# Nanobody replacements against an AsnC/Lrp domain protein

The target was the transcription regulator AsnC/Lrp ligand binding domain-containing protein.

Target sequence: MFCALYSVSTAYILINSDLGTDASIIEYLNKTLSEEKDIQFEVHGVYGVYDIIVKLTSENGETLRGIITNKVRKIDHVQSTLTMMVIDEQDKS

Starting nanobody: QLQLVESGGGLVQAGGSMRLSCAASRNIDILSVGWHRQAPGKQRELVAKIWREFIIYADSVKGRFTISRDNTKNTVYLQMNSLKVEDTAVYYCAALDKSIKETYWGQGTQVTVSS

This is the structural model for those sequences.
């Protein structure tokens, strides 16, 4: 009954975008991801050669993969992404 | 408030090399600085970005182009080697101050690669 029986998948996505497009991409991500009911998310602009970091959390890793592929990578002006899955979701003791 | 002046463009034969310079009117240490290019009839596209020691390239130029900076001269460079006709474009220097959401663009320099 306690939440300890649920496993959680977490991904961090770095987004490289055209210069000057980061604010509009952040706005789009906040709107689009808030419509997803099975996830928690954070979106932040960052200094560096990557422009945006997205944290996605879900009880279902397939949901995360779907969002990354279909909602993040297809955004206009996104040039490339780097996805990192948190290894603790992979049952490491 | 920040002015960017590109130089170094011109005509070059395919397979040749060219170096572009972007001189800034003031310190750019904390800014993301990059090169974009626009070919006739196409959208402007990112070529390379640099922030401090960190660099990212577009796939189409990786291994052929090198971005670098000299902070003492407030200048960013783009060394272009193994040039192809499809590299023909106007090249723009750009700098982004993310803290105030201000983007600064140079006026561009033409690069023409002849076969």
């Amino acid at each position: 009954m306690f939440c300890a029986l649920y496993s959680v998948s977490t991904a961090y996505i770095l987004i490289n975008s055209d210069l000057g497009t980061d604010a509009s991409i952040i706005e789009y991500l906040n709107k689009t991801l808030s419509e997803e009911k099975d996830i928690q998310f954070e979106v932040h602009g960052v200094y560096g050669v990557y422009d945006i970091i997205v944290k996605l959390t879900s009880e279902n890793g397939e949901t995360l993969r779907g969002i990354i592929t279909n909602k993040v990578r297809k955004i206009d002006h996104v040039q490339s992404t780097l996805t990192m899955m948190v290894i603790d979701e992979q049952d490491k003791s | 408030q920040l002015q960017l002046v590109e130089s170094g463009g011109g005509l070059v034969q395919a397979g040749g090399s060219m170096r572009l310079s972007c001189a800034a009117s003031r310190n750019i240490d904390i800014l993301s600085v990059g090169w974009h290019r626009q070919a006739p009839g196409k959208q402007r596209e990112l070529v390379a970005k640099i922030w401090r020691e960190f660099i990212i390239y577009a796939d189409s130029v990786k291994g052929r182009f090198t971005i670098s900076r000299d902070n003492t001269k407030n200048t960013v460079y783009l060394q272009m080697n193994s040039l192809k006709v499809e590299d023909t474009a106007v090249y723009y220097c750009a700098a982004l101050d993310k803290s105030i959401k201000e983007t600064y663009w140079g006026q561009g320099t033409q690069v023409t690669v002849s076969s």

Every structure and binding outcome described here was computed, not measured.

## A94F

Binder A94 (numbered sequentially along the chain), in CDR3, rested against target L19. The mutant was predicted to bind far worse than the start, which remained the reference. It could not be placed reliably on the target, possibly because a phenyl ring did not fit where a methyl group had.

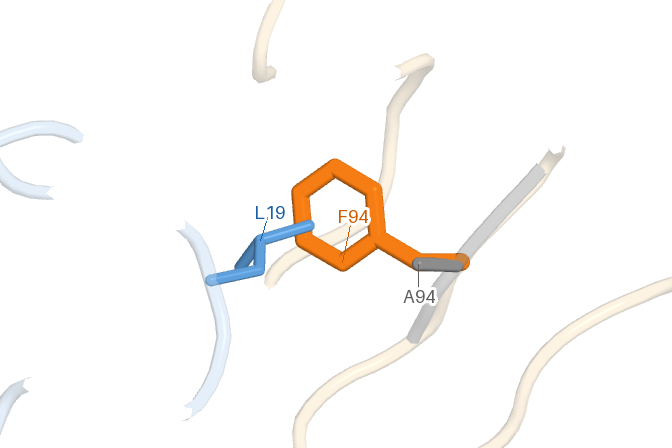
A94F overlaid on the reference pose near target L19, with the old side chain gray, the new one orange and target residues blue. Dashes in these pictures mark polar contacts in a single prediction; the text follows the consensus of the predictions, so the two can differ.

## T103I

T103, in CDR3, only grazed target G20. The predicted effect was positive, and this mutant became the reference. I103 lay against target L19, suggesting that a nonpolar side chain helped bury that leucine.

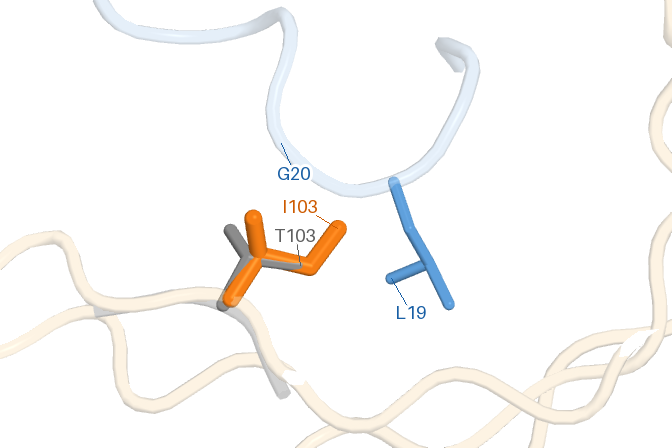
T103I beside target L19 and G20.

## F54Y and I56T

In CDR2, F54 touched target V49, while I56 covered target N16, V49 and Y50. The pair was predicted to bind worse and was dropped. Y54 reached target G48 as well as V49, whereas T56 hydrogen-bonded to target N16 but left V49 and Y50. The new bond may not have repaid the lost packing, although neither replacement was tested alone.

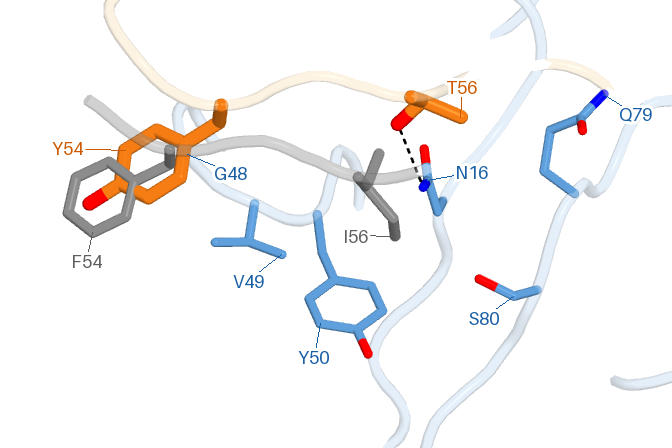
F54Y and I56T with target N16, G48, V49 and Y50.

## I30G and L96Y

I30, in CDR1, had no lasting target contact; L96, in CDR3, sat against target L19 and G20. Predicted binding was better, so both replacements entered the reference. Y96 preserved that packing and extended to target D22, forming a hydrogen bond. A hydroxyl suits a carboxylate, making tyrosine the likelier contributor, but G30, still out of contact, could have acted through loop shape.

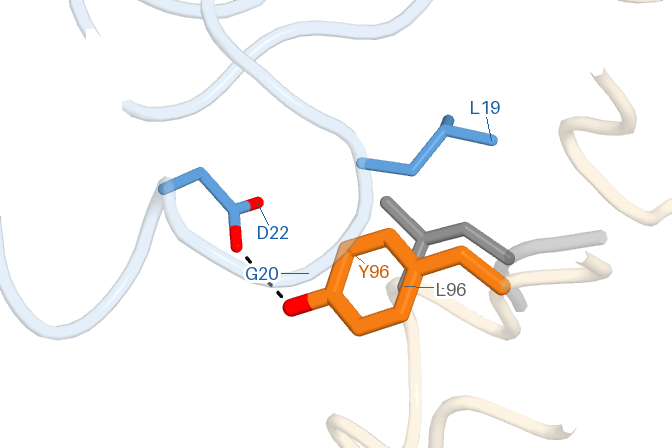
L96Y with target L19, G20 and D22.

## K49R

K49, in CDR2, formed a salt bridge with target D51, hydrogen-bonded to target N16 and the S17 backbone, and leaned on L19. The predicted effect was strongly negative, and lysine stayed. R49 kept the salt bridge but exchanged the other contacts for packing and a backbone hydrogen bond at target V49. Positive charge alone was apparently insufficient: arginine's broad, flat end may not fit where lysine's compact amine did.

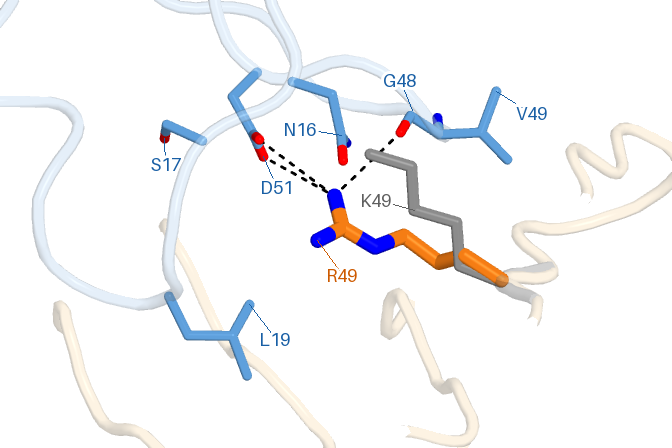
K49R, with the earlier binder overlaid on the new pose, near target N16, S17, L19, V49 and D51.

## S32V and W51V

S32, in CDR1, brushed target L19, and W51, in CDR2, lay across target Y47 and G48. This mutant was predicted to bind much worse and was set aside. V32 settled against target L19, but V51 reached only Y47. Losing the broad indole surface plausibly outweighed the added contact.

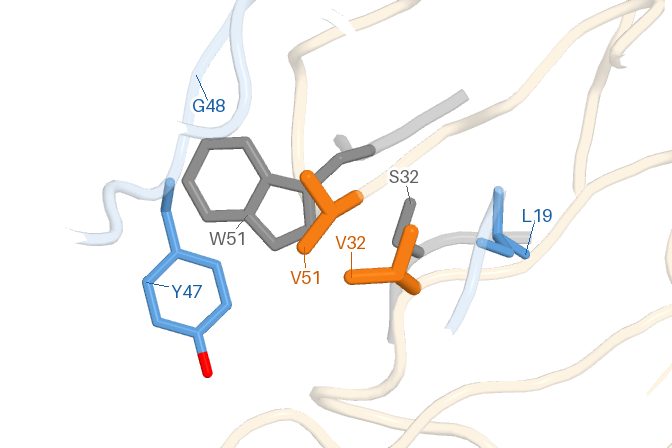
S32V and W51V with target L19, Y47 and G48.

## Y96N and K98V

Binder Y96 contacted target L19, G20 and D22. Nearby in CDR3, K98 paired with target D51, rested on Y47 and hydrogen-bonded to the V46 backbone. The replacements had a large negative predicted effect, leaving the reference unchanged. No dependable complex emerged, perhaps because aromatic packing and a complementary charge were removed together.

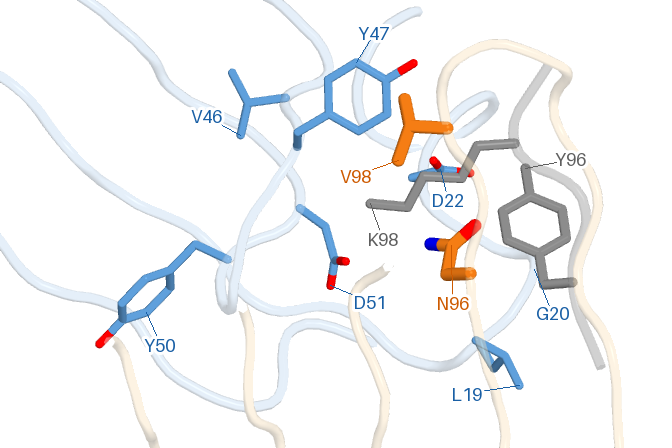
Y96N and K98V with target L19, D22, V46, Y47 and D51.

## S32W and K49N

Binder S32 lay at the edge of target L19, while K49 engaged target N16, S17, L19 and D51. Binding was predicted to be far worse, and neither replacement was kept. The mutant's position on the target was uncertain. Short, neutral asparagine cannot form lysine's salt bridge, and tryptophan may have added crowding.

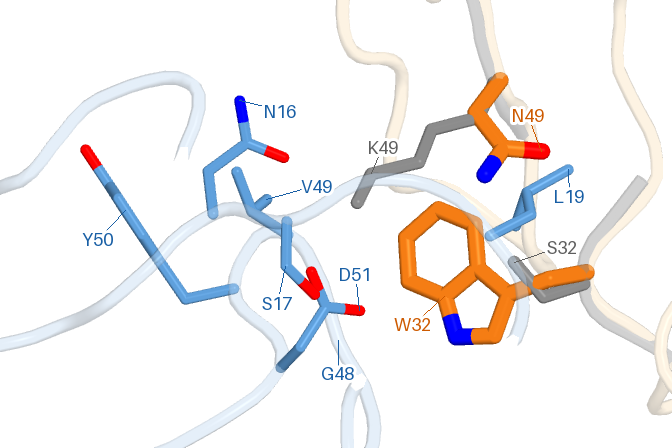
S32W and K49N overlaid on the reference pose near target N16, S17, L19 and D51.

## I55T and K101R

I55, in CDR2, made no consistent target contact, and K101, in CDR3, touched target A23. The mutant was predicted to bind far better and became the reference. T55 only skimmed target V49 and R101 still touched A23, so their own contacts did not explain the gain. Elsewhere, binder K98 gained hydrogen bonds to the target backbone at G48 and Y50, and binder K49 to that at V49. One or both replacements may have helped seat these lysines.

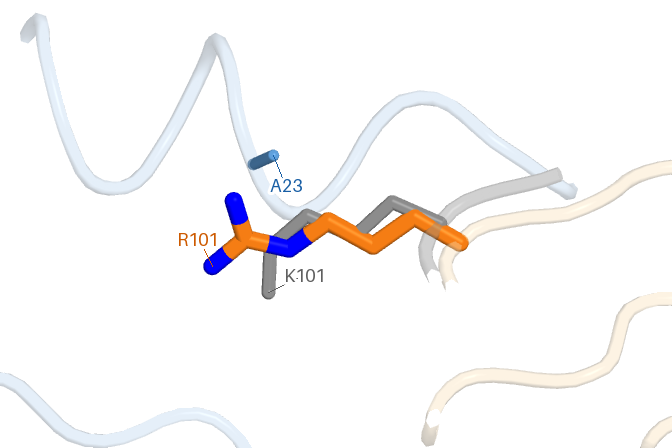
K101R beside target A23.

## A94D and Y96N

Binder A94 now touched target L19 only lightly, while Y96 spanned target L19, G20 and D22. The predicted effect was sharply negative, and the reference stood. No reliable binding arrangement was found. Aspartate may have placed a charge in cramped, nonpolar surroundings, and asparagine again removed the tyrosine ring.

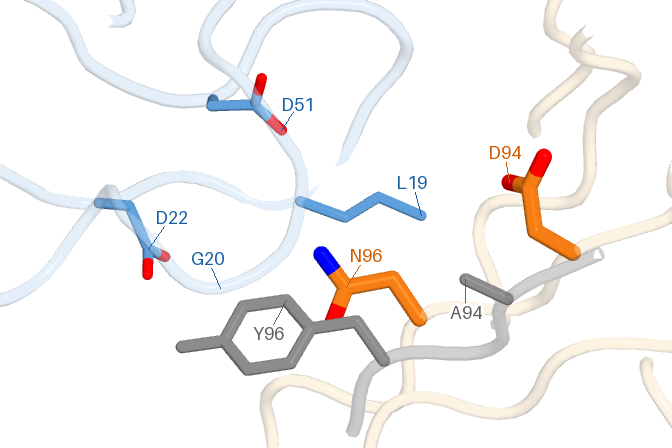
A94D and Y96N with target L19, G20, D22 and D51.

## G34L and K49H

G34, in CDR1, had marginal contact with target L19; binder K49 held target N16, S17, L19, V49 and D51. Predicted to bind much worse, this mutant was discarded. Its placement was unresolved. Histidine is shorter than lysine and usually neutral, so it probably served the aspartate poorly, though leucine's bulk could also have mattered.

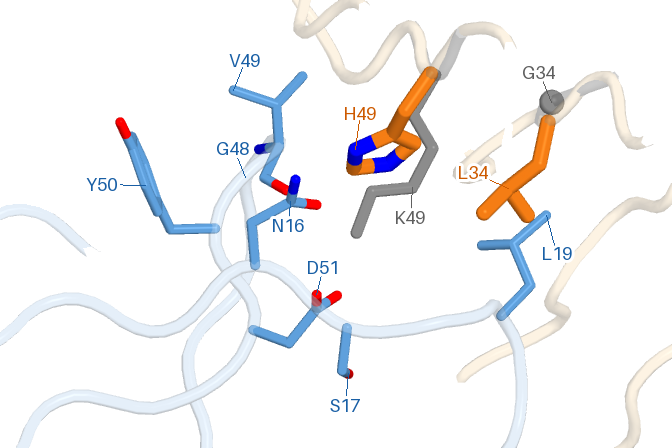
G34L and K49H overlaid on the reference pose near target N16, S17, L19 and D51.

## K49Q and K98R

Both binder lysines paired with target D51 and donated hydrogen bonds to the target backbone. Replacing them had a strongly negative predicted effect, so both were retained. The prediction gave no trustworthy complex. Glutamine removed a charge and arginine reshaped the other, and either could have disrupted this polar network.

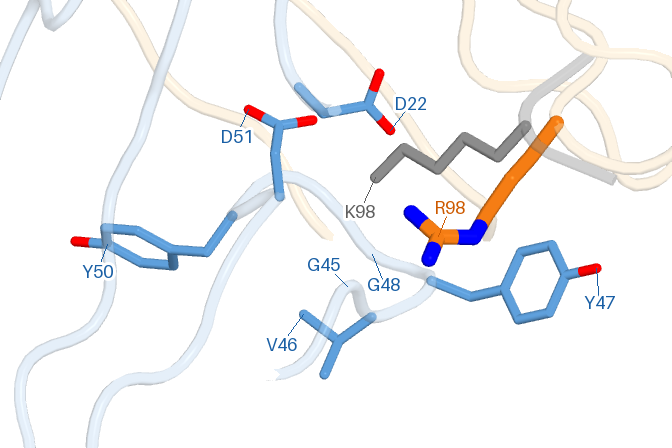
K98R overlaid on the reference pose near target V46, Y47, G48, Y50 and D51.

## K49D and T55S

Binder K49 made its salt bridge to target D51, while T55 scarcely met target V49. The pair was predicted to bind far worse and was not kept. No convincing pose resulted. Repulsion between binder D49 and target D51 seemed a likelier cause than losing threonine's methyl group.

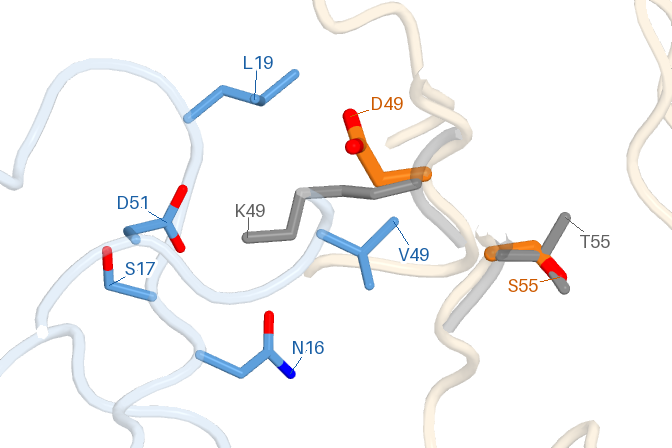
K49D and T55S overlaid on the reference pose near target N16, V49 and D51.

## G34I and F54Y

Binder G34 grazed target L19, and F54 rested on target V49. The predicted effect was negative, and the reference was retained. I34 and Y54 made much the same contacts as before. However, binder K49 lost target S17 and L19, and framework L46 lost target Q79. This suggested a shifted interface, which gains such as a salt bridge from binder R101 to target D22 did not offset.

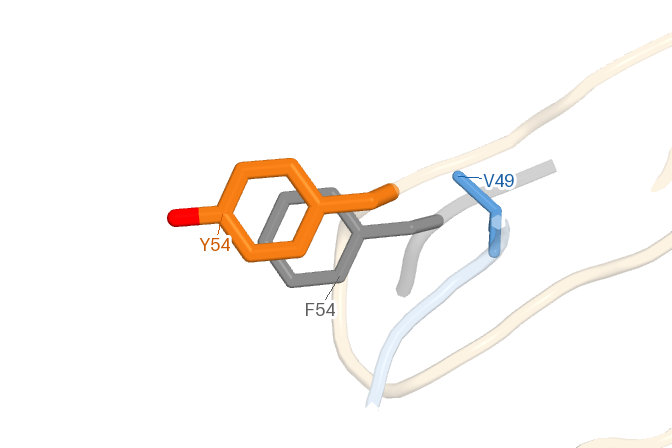
F54Y beside target V49.

## E53D and I56N

In CDR2, E53 had no stable target contact, while I56 lay against target N16, V49 and Y50. Predicted binding became far worse, and both replacements were dropped. D53 remained uninvolved, and N56 traded packing for hydrogen bonds to target N16 and the V49 backbone. The binder's lysines lost their bonds to the target backbone at G48, V49 and Y50, so isoleucine may have supported their geometry.

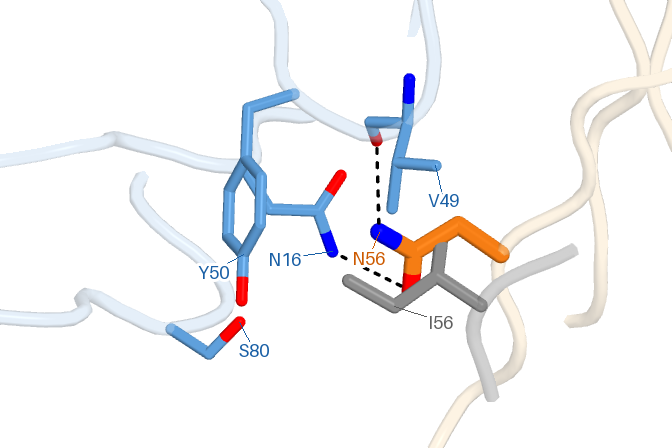
I56N with target N16, V49, Y50 and S80.

## W51F and I56N

Binder W51 covered target Y47 and G48, and I56 touched target N16, V49 and Y50. The predicted effect was large and negative, so the reference did not change. F51 kept only target Y47. N56 made the same hydrogen bonds as in the preceding mutant, and the same lysine bonds disappeared. That repetition pointed toward I56N, although the smaller ring may have contributed.

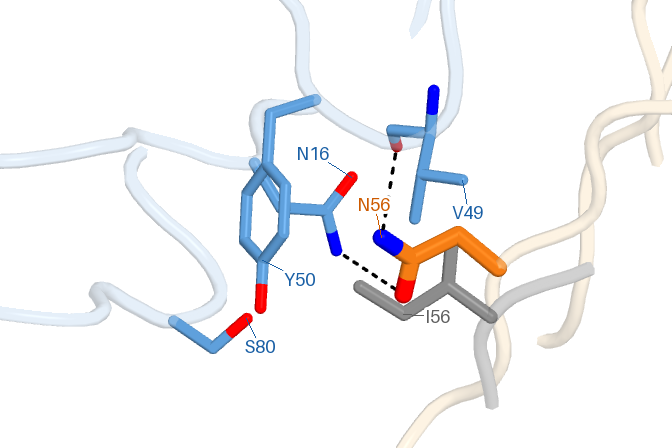
I56N near target N16, V49, Y50 and S80.

## What the predictions favored

The best design carried I30G, I55T, L96Y, K101R and T103I. It was predicted to bind far better than the start, with a confidently modelled interface.

Final nanobody: QLQLVESGGGLVQAGGSMRLSCAASRNIDGLSVGWHRQAPGKQRELVAKIWREFTIYADSVKGRFTISRDNTKNTVYLQMNSLKVEDTAVYYCAAYDKSIREIYWGQGTQVTVSS

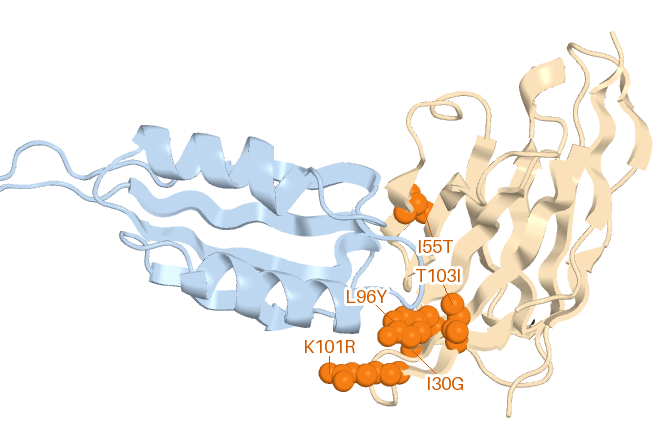
The final complex, with the target pale blue, the binder pale orange and side chains that differ from the start as orange spheres.

The predictions favored lysines at binder positions 49 and 98, where they could pair with target D51 and bond to the nearby backbone. The evidence was clearest at 49, where even arginine fared far worse. Around this charged center, they favored aromatic or nonpolar packing: binder W51, F54 and I56 along target Y47 to Y50, binder I103 on target L19, and binder Y96 reaching from target L19 to D22. Binder T55 and R101 were favored as a pair. Framework H36 and L46 also touched the target but were never varied.

The predictions disfavored a bulky ring at binder position 94, as well as mutants that removed either lysine's charge, shrank the aromatics at 51 or 96, or made 56 polar. Most of those mutants held two replacements, so the individual contributions remained uncertain.